The target is a DUF3572 family protein from Sphingomonadales.

Target sequence: MPGHDKSADRDERTPEVFALEALGWALTDEKRAERLLSLTGLTPERLRHGIDDRSVQAAVLDFLAGHEPDLVAAADALNTKPETLVAAAKELNA

The binding site is mostly helical. It takes in a stretch from Val17 to Ala33, a patch around Pro44, Leu47 and Arg48, and Asp76 to Leu78, with loop residues such as Asp11, Arg13, Ile51 and Asn79 alongside.

The starting binder is an antibody Fv: VH: EVQLVQSGAEVKKPGSSVKVSCKASGGSILFMLISWVRQAPGQGLEWMGAILPILRRTNYAQKFQGRVTITADESTSTAYMELSSLRSEDTAVYYCARFEYGPSSRLYWGQGTLVTVSS VL: NFMLTQPHSVSESPGKTVTISCTRSSGNISKGNLQWYQQRPGSAPTTVIYEYNKRPSGVPDRFSGSIDSSSNSASLTISGLKTEDEADYYCQSLRFSDLLAVFGGGTKLTVL

The two are predicted to dock like this:
């Protein structure tokens, strides 16, 4: 029966996936999207060409880590913990 | 408040193409994740594909790969869905919808565009 | 890719409570996002639940959403059923990394 397998309870999302999901959360509200670009210095062009780069992905998660209300909201939207997003940011910055 | 307004109904012959527009009124499409979803008479919602203009990324459902093209024009804040090689089974209401997180997360569906494919 | 499976139909009397399930075929339903849409006959769909369990402004609190990780499913619960709740209901999940949206097959709710 699906859901009884202990492996089904694991969060298989990687730090890269968390960064991309967090980006989605940030981009789908115009005010948050503008703040993301402003505070990270990322441009639309940089995002288009560099979204798979660890440095761009780290910048997205660092944006959240620098503002607790956004971090908490993003974690809630992604059904995870703020600590998990912070840990993902640390891993991408390593 | 941003609203999605779609182009009007169309009647098409088999083998032709249709291009439906979806204008974001009152805001910029640049940051919006716009999906295209259709619904044949009496059927459920069927996802066709999506575009995120800021990233210039698209994805299409496998069923429509090769027949559908989704684009966006940032200057007019309008997304487009073009479906080619139309068949009678493509008769449906075509919706655009934006996905949104957060307090303004009311996902707003366009009003729908009826496309009828008949000889 | 994954599928979202819903019952084809459910029915219940006014004033009662109904629950509509949405089961994910692979991967963990709680890792990502999940929405519920209501579609009344002749109308475009509207959002009744976003982010698993949150209500947009204007949606009554008798609509609620939940997750059961052990069954890999989400549920929409409508309490105090009204005849106006008679509609089709769809769950939907987005995988943002590749912009993939998956819709459930839909559930027709009849209020008898």
């Amino acid at each position: 029966m699906p859901g009884h397998d202990k492996s089904a309870d694991r969060d298989e999302r990687t730090p890269e996936v968390f960064a991309l999901e967090a980006l989605g959360w940030a981009l789908t509200d115009e005010k948050r999207a503008e703040r993301l670009l402003s505070l990270t210095g990322l441009t639309p062009e940089r995002l288009r060409h560099g979204i798979d780069d660890r440095s761009v992905q780290a910048a997205v998660l660092d944006f959240l880590a620098g503002h607790e209300p956004d971090l908490v909201a993003a974690a809630d939207a992604l059904n995870t913990k703020p600590e998990t997003l912070v840990a993902a940011a640390k891993e991408l910055n390593a | 408040e941003v609203q999605l307004v779609q182009s009007g109904a169309e009647v098409k012959k088999p083998g032709s193409s249709v291009k439906v527009s979806c204008k974001a009124s009152g805001g910029s499409i640049l940051f919006m994740l716009i999906s295209w979803v259709r619904q044949a008479p009496g059927q459920g919602l069927e996802w066709m594909g999506a575009i995120l203009p800021i990233l210039r990324r698209t994805n299409y459902a496998q069923k429509f790969q090769g027949r559908v093209t989704i684009t966006a024009d940032e200057s007019t804040s309008t997304a487009y869905m073009e479906l080619s090689s139309l068949r009678s089974e493509d008769t449906a209401v075509y919706y655009c919808a934006r996905f949104e997180y957060g307090p303004s997360s009311r996902l707003y569906w366009g009003q729908g565009t009826l496309v009828t494919v008949s000889s | 890719n994954f599928m979202l499976t819903q019952p084809h139909s459910v029915s219940e009397s006014p004033g009662k409570t109904v629950t509509i399930s949405c089961t994910r075929s692979s991967g963990n339903i709680s890792k990502g996002n999940l929405q519920w849409y209501q579609q009344r006959p002749g109308s475009a769909p509207t959002t009744v639940i976003y982010e698993y369990n949150k209500r947009p402004s204007g949606v009554p609190d008798r609509f609620s959403g939940s997750i059961d990780s052990s069954s890999n499913s989400a549920s929409l619960t409508i309490s105090g059923l009204k005849t106006e709740d008679e509609a089709d209901y769809y769950c939907q999940s987005l995988r943002f990394s590749d912009l993939l949206a998956v819709f459930g097959g839909g559930t027709k709710l009849t209020v008898l």

Binder residues are marked HC (heavy chain) or LC (light chain), and numbered residues with no chain label belong to the target. Numbering is sequential along each chain. All structures and binding outcomes here are computed, not measured. Each mutant is made from and compared with the current lead, initially the starting design.

## Mutant 1: HC position 54

What does HC p.Ile54Asp, in CDR-H2, do to the complex?

Result: It is predicted to destabilize the complex and is dropped. Isoleucine rests against the target's Leu27 and Pro44. Aspartate keeps the backbone hydrogen bond to Arg48 but loses both nonpolar contacts, probably because a short, charged side chain suits this hydrophobic patch poorly.

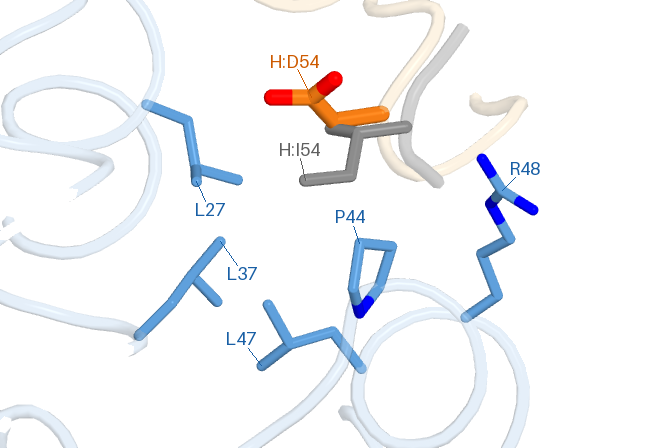
HC p.Ile54Asp, with the old side chain in gray, the new one in orange, and target residues including Leu27, Pro44 and Arg48 in blue. Here and below, any dashes link polar atoms that lie close in one sampled model; some don't hold up in repeat predictions, and the text doesn't count them.

## Mutant 2: LC position 96

How does LC p.Phe96Asp, in CDR-L3, fare?

Result: It comes out far behind in the prediction, so the starting design stays. Phenylalanine lies over Gly24 and makes a backbone hydrogen bond to Glu21. The mutant cannot be placed reliably, leaving its contacts unknown. A carboxylate would plausibly be costly to bury against the helix so near the acidic Glu21.

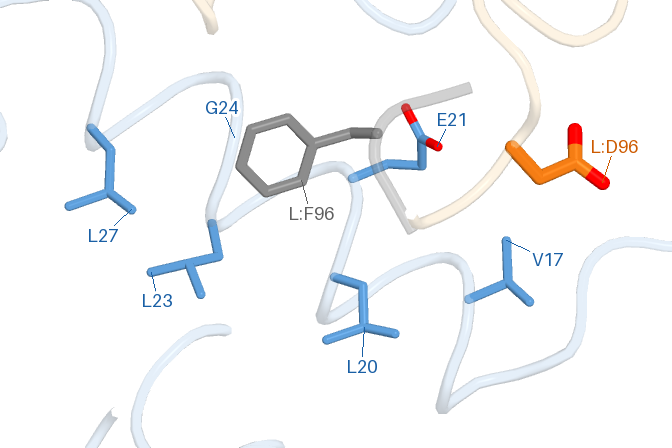
LC p.Phe96Asp, superimposed on the earlier design's pose, near target Leu20, Glu21 and Gly24.

## Mutant 3: LC position 96

What happens with LC p.Phe96Trp?

Result: This mutation is predicted to stabilize the complex, and the mutant becomes the current lead. Tryptophan still covers Gly24 and also presses against Glu21 and Thr28, although the backbone hydrogen bond is absent from this model. Elsewhere, HC Tyr101 gains a backbone hydrogen bond to Arg32. Glycine leaves an open spot on a helix surface, and tryptophan may fit this one better than phenylalanine does.

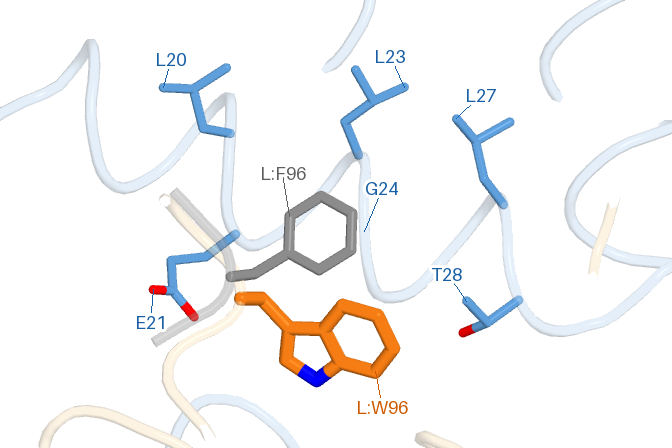
LC p.Phe96Trp beside target Glu21, Gly24 and Thr28.

## Mutant 4: HC position 56

How does the prediction respond to HC p.Arg56Leu, in CDR-H2?

Result: It hardly moves, and arginine is retained. Leucine keeps the contact with Arg48 while removing a close pairing of positive charges, but HC Tyr101 loses its hydrogen bond to Arg32. Any relief from repulsion seems to be small or offset.

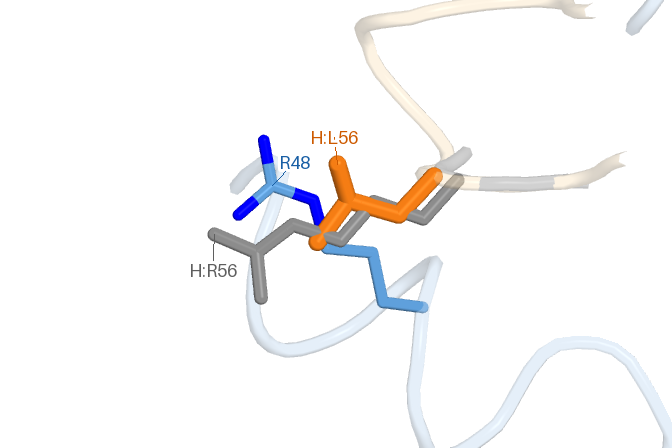
HC p.Arg56Leu next to target Arg48.

## Mutant 5: HC position 100

What is the effect of HC p.Glu100Gln, in CDR-H3?

Result: The mutant comes out ahead in the prediction and takes over as the current lead. Glutamate has no consistent target contact, glutamine only grazes Thr28, and the bond from HC Tyr101 to Arg32 is lost, so the contacts do not explain the gain. One possibility is that a neutral residue is easier to shield from water than an unpaired charge.

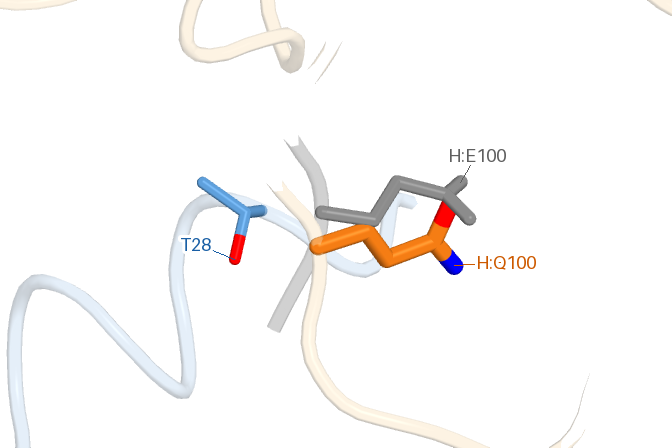
HC p.Glu100Gln near target Thr28.

## Mutant 6: LC position 31

Where does LC p.Lys31His, in CDR-L1, leave the design?

Result: The complex is predicted to be more stable, and histidine is carried forward. Lysine lies against Asp11, whereas histidine lies against Arg13. This target loop carries both kinds of charge, so a largely neutral side chain may be easier to accommodate than a positive one.

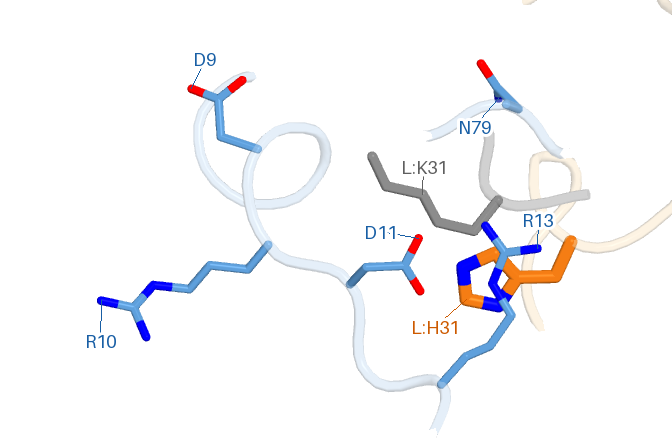
LC p.Lys31His with target residues including Asp11, Arg13 and Asn79.

## Mutant 7: HC position 31

How does HC p.Phe31Asp, in CDR-H1, compare with the current lead?

Result: It is predicted to destabilize the complex greatly and is discarded. Phenylalanine contacts Glu30 and Ala33, while aspartate reaches only Glu30. The contacts of HC Leu52 with Leu27 and HC Gln100 with Thr28 also disappear. The likely cost is the loss of nonpolar packing, together with placing one acid beside another.

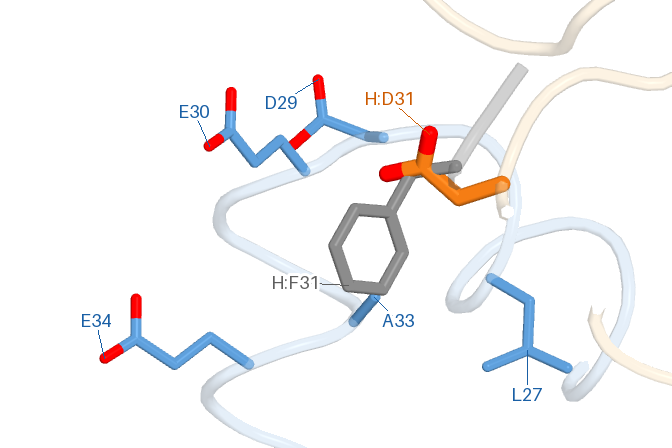
HC p.Phe31Asp near target Leu27, Glu30 and Ala33.

## Mutant 8: LC position 33

What follows from LC p.Asn33Met, in CDR-L1?

Result: The mutant draws level in the prediction and is not adopted. Asparagine just brushes Ala77, whereas methionine settles against both Trp25 and Ala77. The binder also shifts, and HC Leu55 meets Leu23. These added contacts bring no clear predicted benefit.

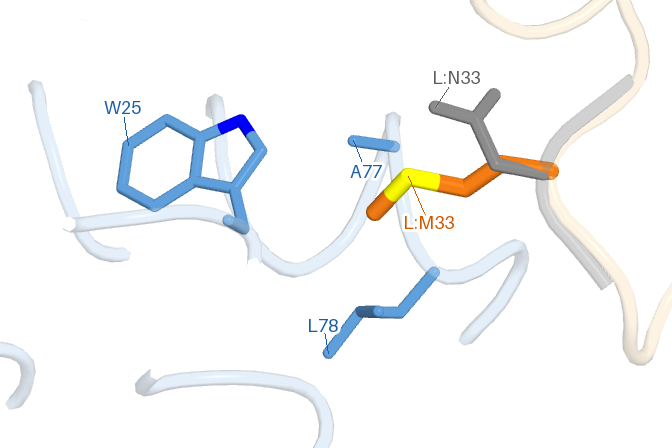
LC p.Asn33Met beside target Trp25, Ala77 and Leu78.

## Mutant 9: LC position 31

What does the prediction make of LC p.His31Asp?

Result: The mutant falls far behind in the prediction, and histidine stays. Aspartate replaces the packing against Arg13 with a salt bridge, which looks attractive and does not explain the loss. Repulsion from nearby Asp11, or the cost of stripping water from a carboxylate, may outweigh the new pairing.

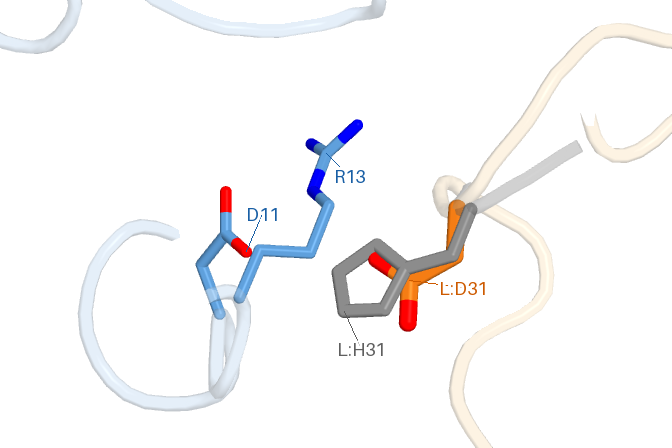
LC p.His31Asp with target Asp11 and Arg13.

## Mutant 10: HC position 55

How does HC p.Leu55Phe, in CDR-H2, turn out?

Result: Strong destabilization is predicted, so leucine is kept. Leucine sits against Leu27 and Leu47, while phenylalanine meets Leu23, Leu47 and Arg48, and the binder moves. HC Phe31 and HC Tyr101 gain contacts, but HC Leu52 loses Leu27, LC Ser30 loses its packing against Asn79, and LC Trp96 loses Thr28. The ring is probably too bulky to fit without disturbing the wider interface.

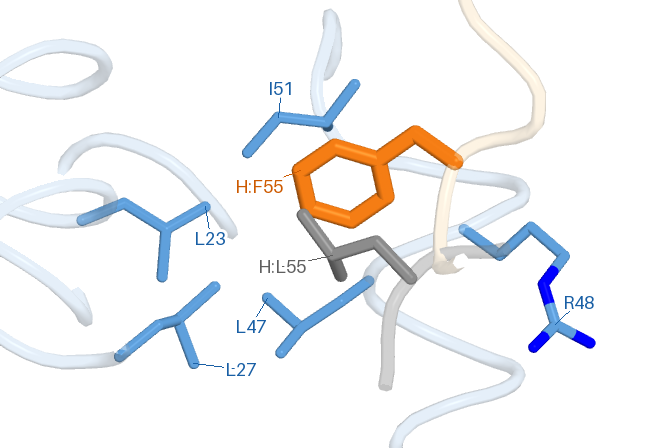
HC p.Leu55Phe among target Leu23, Leu27, Leu47 and Arg48.

## Mutant 11: LC position 31

What happens with LC p.His31Ser?

Result: Predicted stability is about the same, and the current lead stands. Serine only skims Asp11 and Arg13, and LC Ser30 loses its packing against Asn79. Histidine's contact with Arg13 thus appears dispensable. Since lysine and aspartate both trail histidine, neutrality may be what matters here.

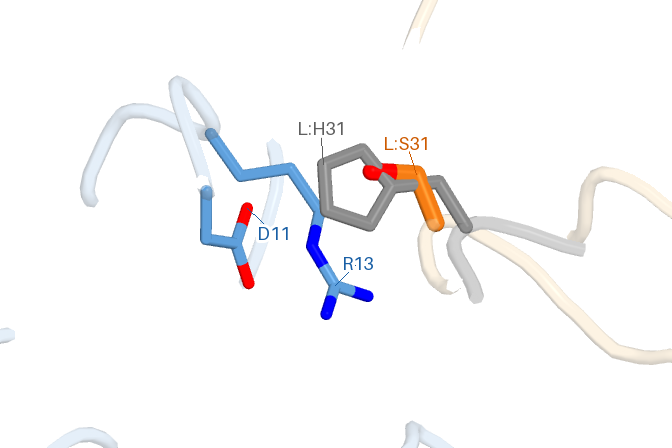
LC p.His31Ser near target Asp11 and Arg13.

## Mutant 12: HC position 52

What is the effect of HC p.Leu52Ile, in CDR-H2?

Result: It comes out behind in the prediction and is set aside. Leucine nestles against Leu27, but isoleucine makes only glancing contact with Leu27 and Thr28, and HC Gln100 loses its hold on Thr28. The two side chains are isomers, so shape is the likely cause: isoleucine branches closer to the backbone.

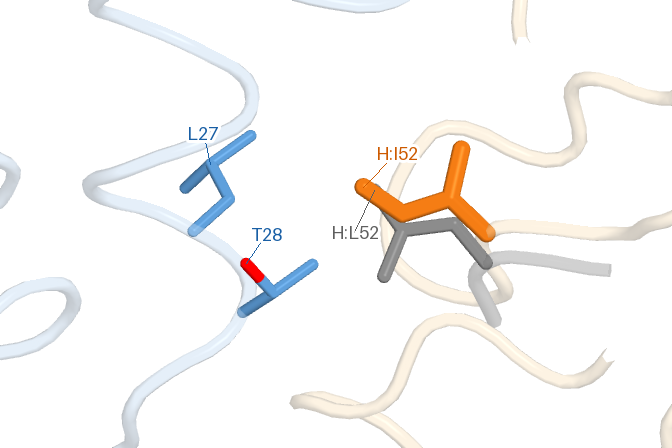
HC p.Leu52Ile beside target Leu27 and Thr28.

## Mutant 13: LC position 52

How does LC p.Tyr52Pro, in CDR-L2, fare?

Result: The prediction is essentially unchanged, and tyrosine remains. Its contact with Asn79 fades to a light touch with proline. LC Ser30 also loses packing there, while LC His31 gains contact with Asp11. The aromatic ring seems to contribute little.

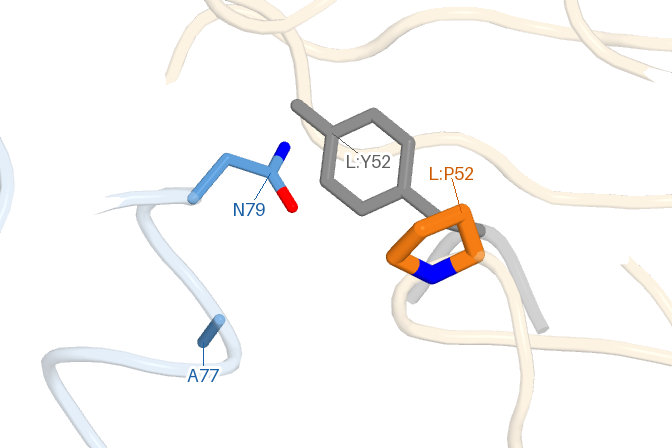
LC p.Tyr52Pro near target Ala77 and Asn79.

## Mutant 14: LC position 96

Where does LC p.Trp96Met stand against the current lead?

Result: It comes out ahead in the prediction and is carried forward. In the preceding lead, tryptophan contacts Glu21, Gly24, Trp25 and Thr28, with a backbone hydrogen bond to Glu21. Methionine keeps only Gly24. HC Tyr101 gains Leu78, while HC Leu52, HC Gln100 and LC Ser30 lose packing. The contacts alone do not account for the gain, though a flexible nonpolar chain may cover Gly24 with less strain.

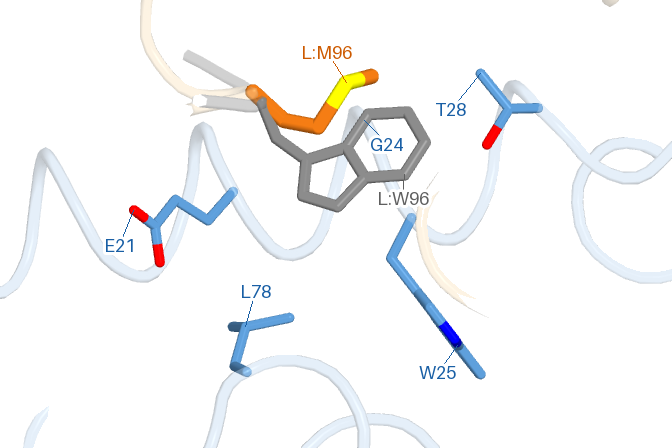
LC p.Trp96Met with target Glu21, Gly24, Trp25, Thr28 and Leu78.

## Mutant 15: HC position 100

What does HC p.Gln100Thr do to the complex?

Result: Neither a clear gain nor a clear loss is predicted, so glutamine stays. Both residues only graze Thr28. This fits the idea that being rid of glutamate's charge matters more than any particular contact.

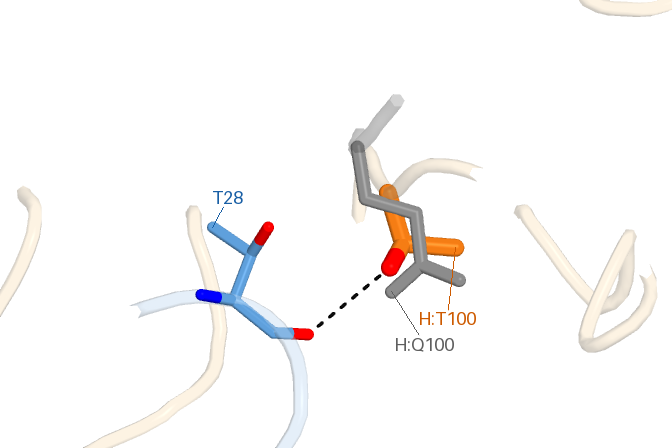
HC p.Gln100Thr next to target Thr28.

## Mutant 16: LC position 97

How does the prediction respond to LC p.Ser97Ile, in CDR-L3?

Result: The two designs come out about even, and serine is retained. Isoleucine turns faint contacts with Val17, Leu20 and Glu21 into closer packing and adds a backbone hydrogen bond to Glu21. LC Glu51 gains Ala77, but HC Arg57 loses the target's Ile51, so gains and losses may cancel.

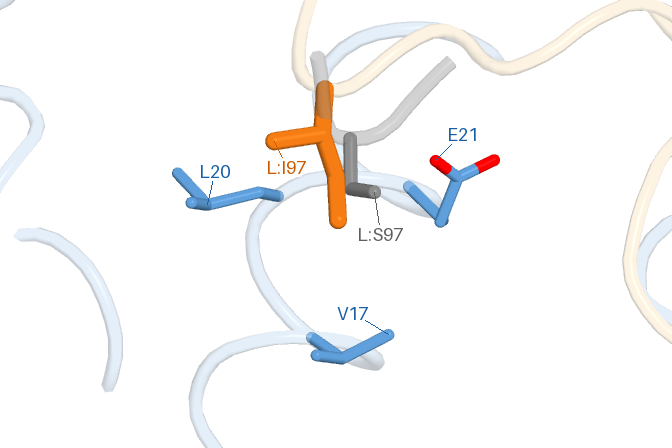
LC p.Ser97Ile beside target Val17, Leu20 and Glu21.

## Mutant 17: LC position 30

What follows from LC p.Ser30Gly, in CDR-L1?

Result: Predicted stability holds steady, and the mutation is not taken up. Serine hydrogen-bonds to Asn79 through both side chain and backbone, and glycine preserves the backbone bond. The hydroxyl apparently adds little.

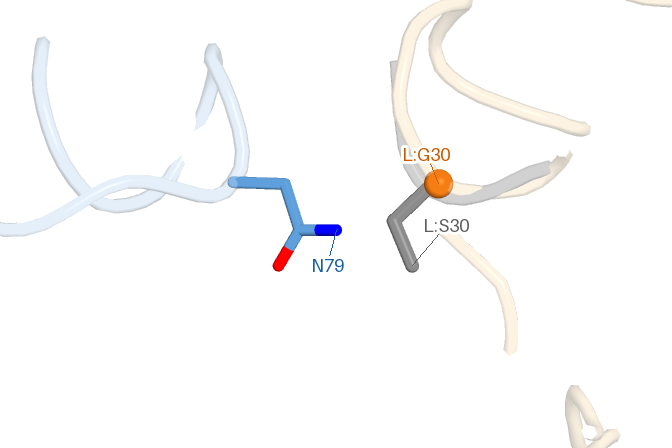
LC p.Ser30Gly near target Asn79.

## Mutant 18: LC position 52

How does LC p.Tyr52Val turn out?

Result: It roughly ties with the current lead in the prediction and is not kept. In this lead, tyrosine makes only marginal contact with Asn79, as does valine. Like the proline mutant, this suggests a tolerant position.

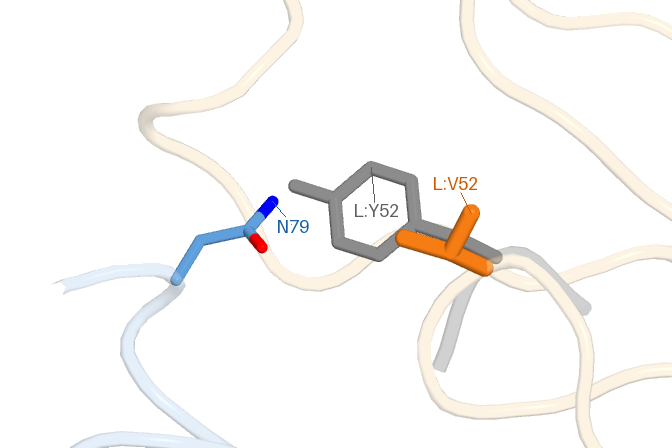
LC p.Tyr52Val next to target Asn79.

## The overall lead

The best design is mutant 14, which carries HC p.Glu100Gln and LC p.Lys31His/p.Phe96Met relative to the start. It comes out far ahead of the starting design in the prediction, and its interface is modelled with confidence.

Final sequence: VH: EVQLVQSGAEVKKPGSSVKVSCKASGGSILFMLISWVRQAPGQGLEWMGAILPILRRTNYAQKFQGRVTITADESTSTAYMELSSLRSEDTAVYYCARFQYGPSSRLYWGQGTLVTVSS VL: NFMLTQPHSVSESPGKTVTISCTRSSGNISHGNLQWYQQRPGSAPTTVIYEYNKRPSGVPDRFSGSIDSSSNSASLTISGLKTEDEADYYCQSLRMSDLLAVFGGGTKLTVL

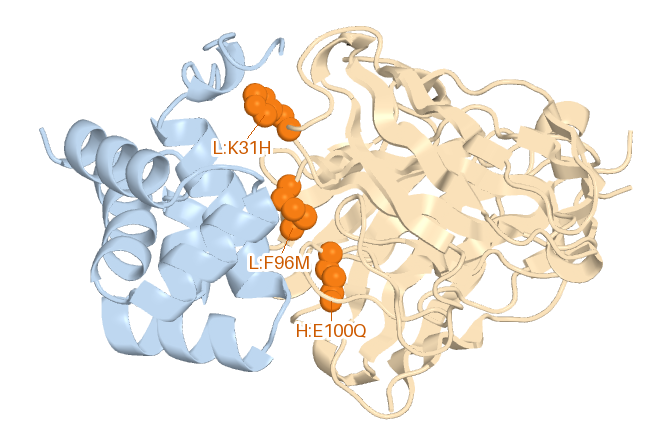
The whole final complex, with the target in pale blue, the binder in pale orange and side chains that differ from the start as orange spheres.

## What this target wants

The predictions favor well-fitted nonpolar side chains against the target's helices: HC Phe31 on Glu30 and Ala33, HC Ile54 and HC Leu55 around Leu27, Pro44 and Leu47, and LC Met96 over Gly24. Shape matters alongside hydrophobicity. Leucine is preferred to isoleucine at HC 52 and to phenylalanine at HC 55, while at LC 96 tryptophan improves on phenylalanine, and methionine on tryptophan. The final model also places HC Tyr101 against Trp25 and Leu78, and LC Lys54 in a salt bridge with Asp76, though no mutant tests either.

Neutral residues are favored at LC 31 (histidine or serine) and HC 100 (glutamine or threonine). The substitutions tried at HC 56 and at LC 30, 33, 52 and 97 make little predicted difference, even where they add contacts.

The predictions argue against aromatic bulk at HC 55, against aspartate in place of the nonpolar residues at HC 31, HC 54 and LC 96, and against a charge at LC 31, even one that forms a salt bridge.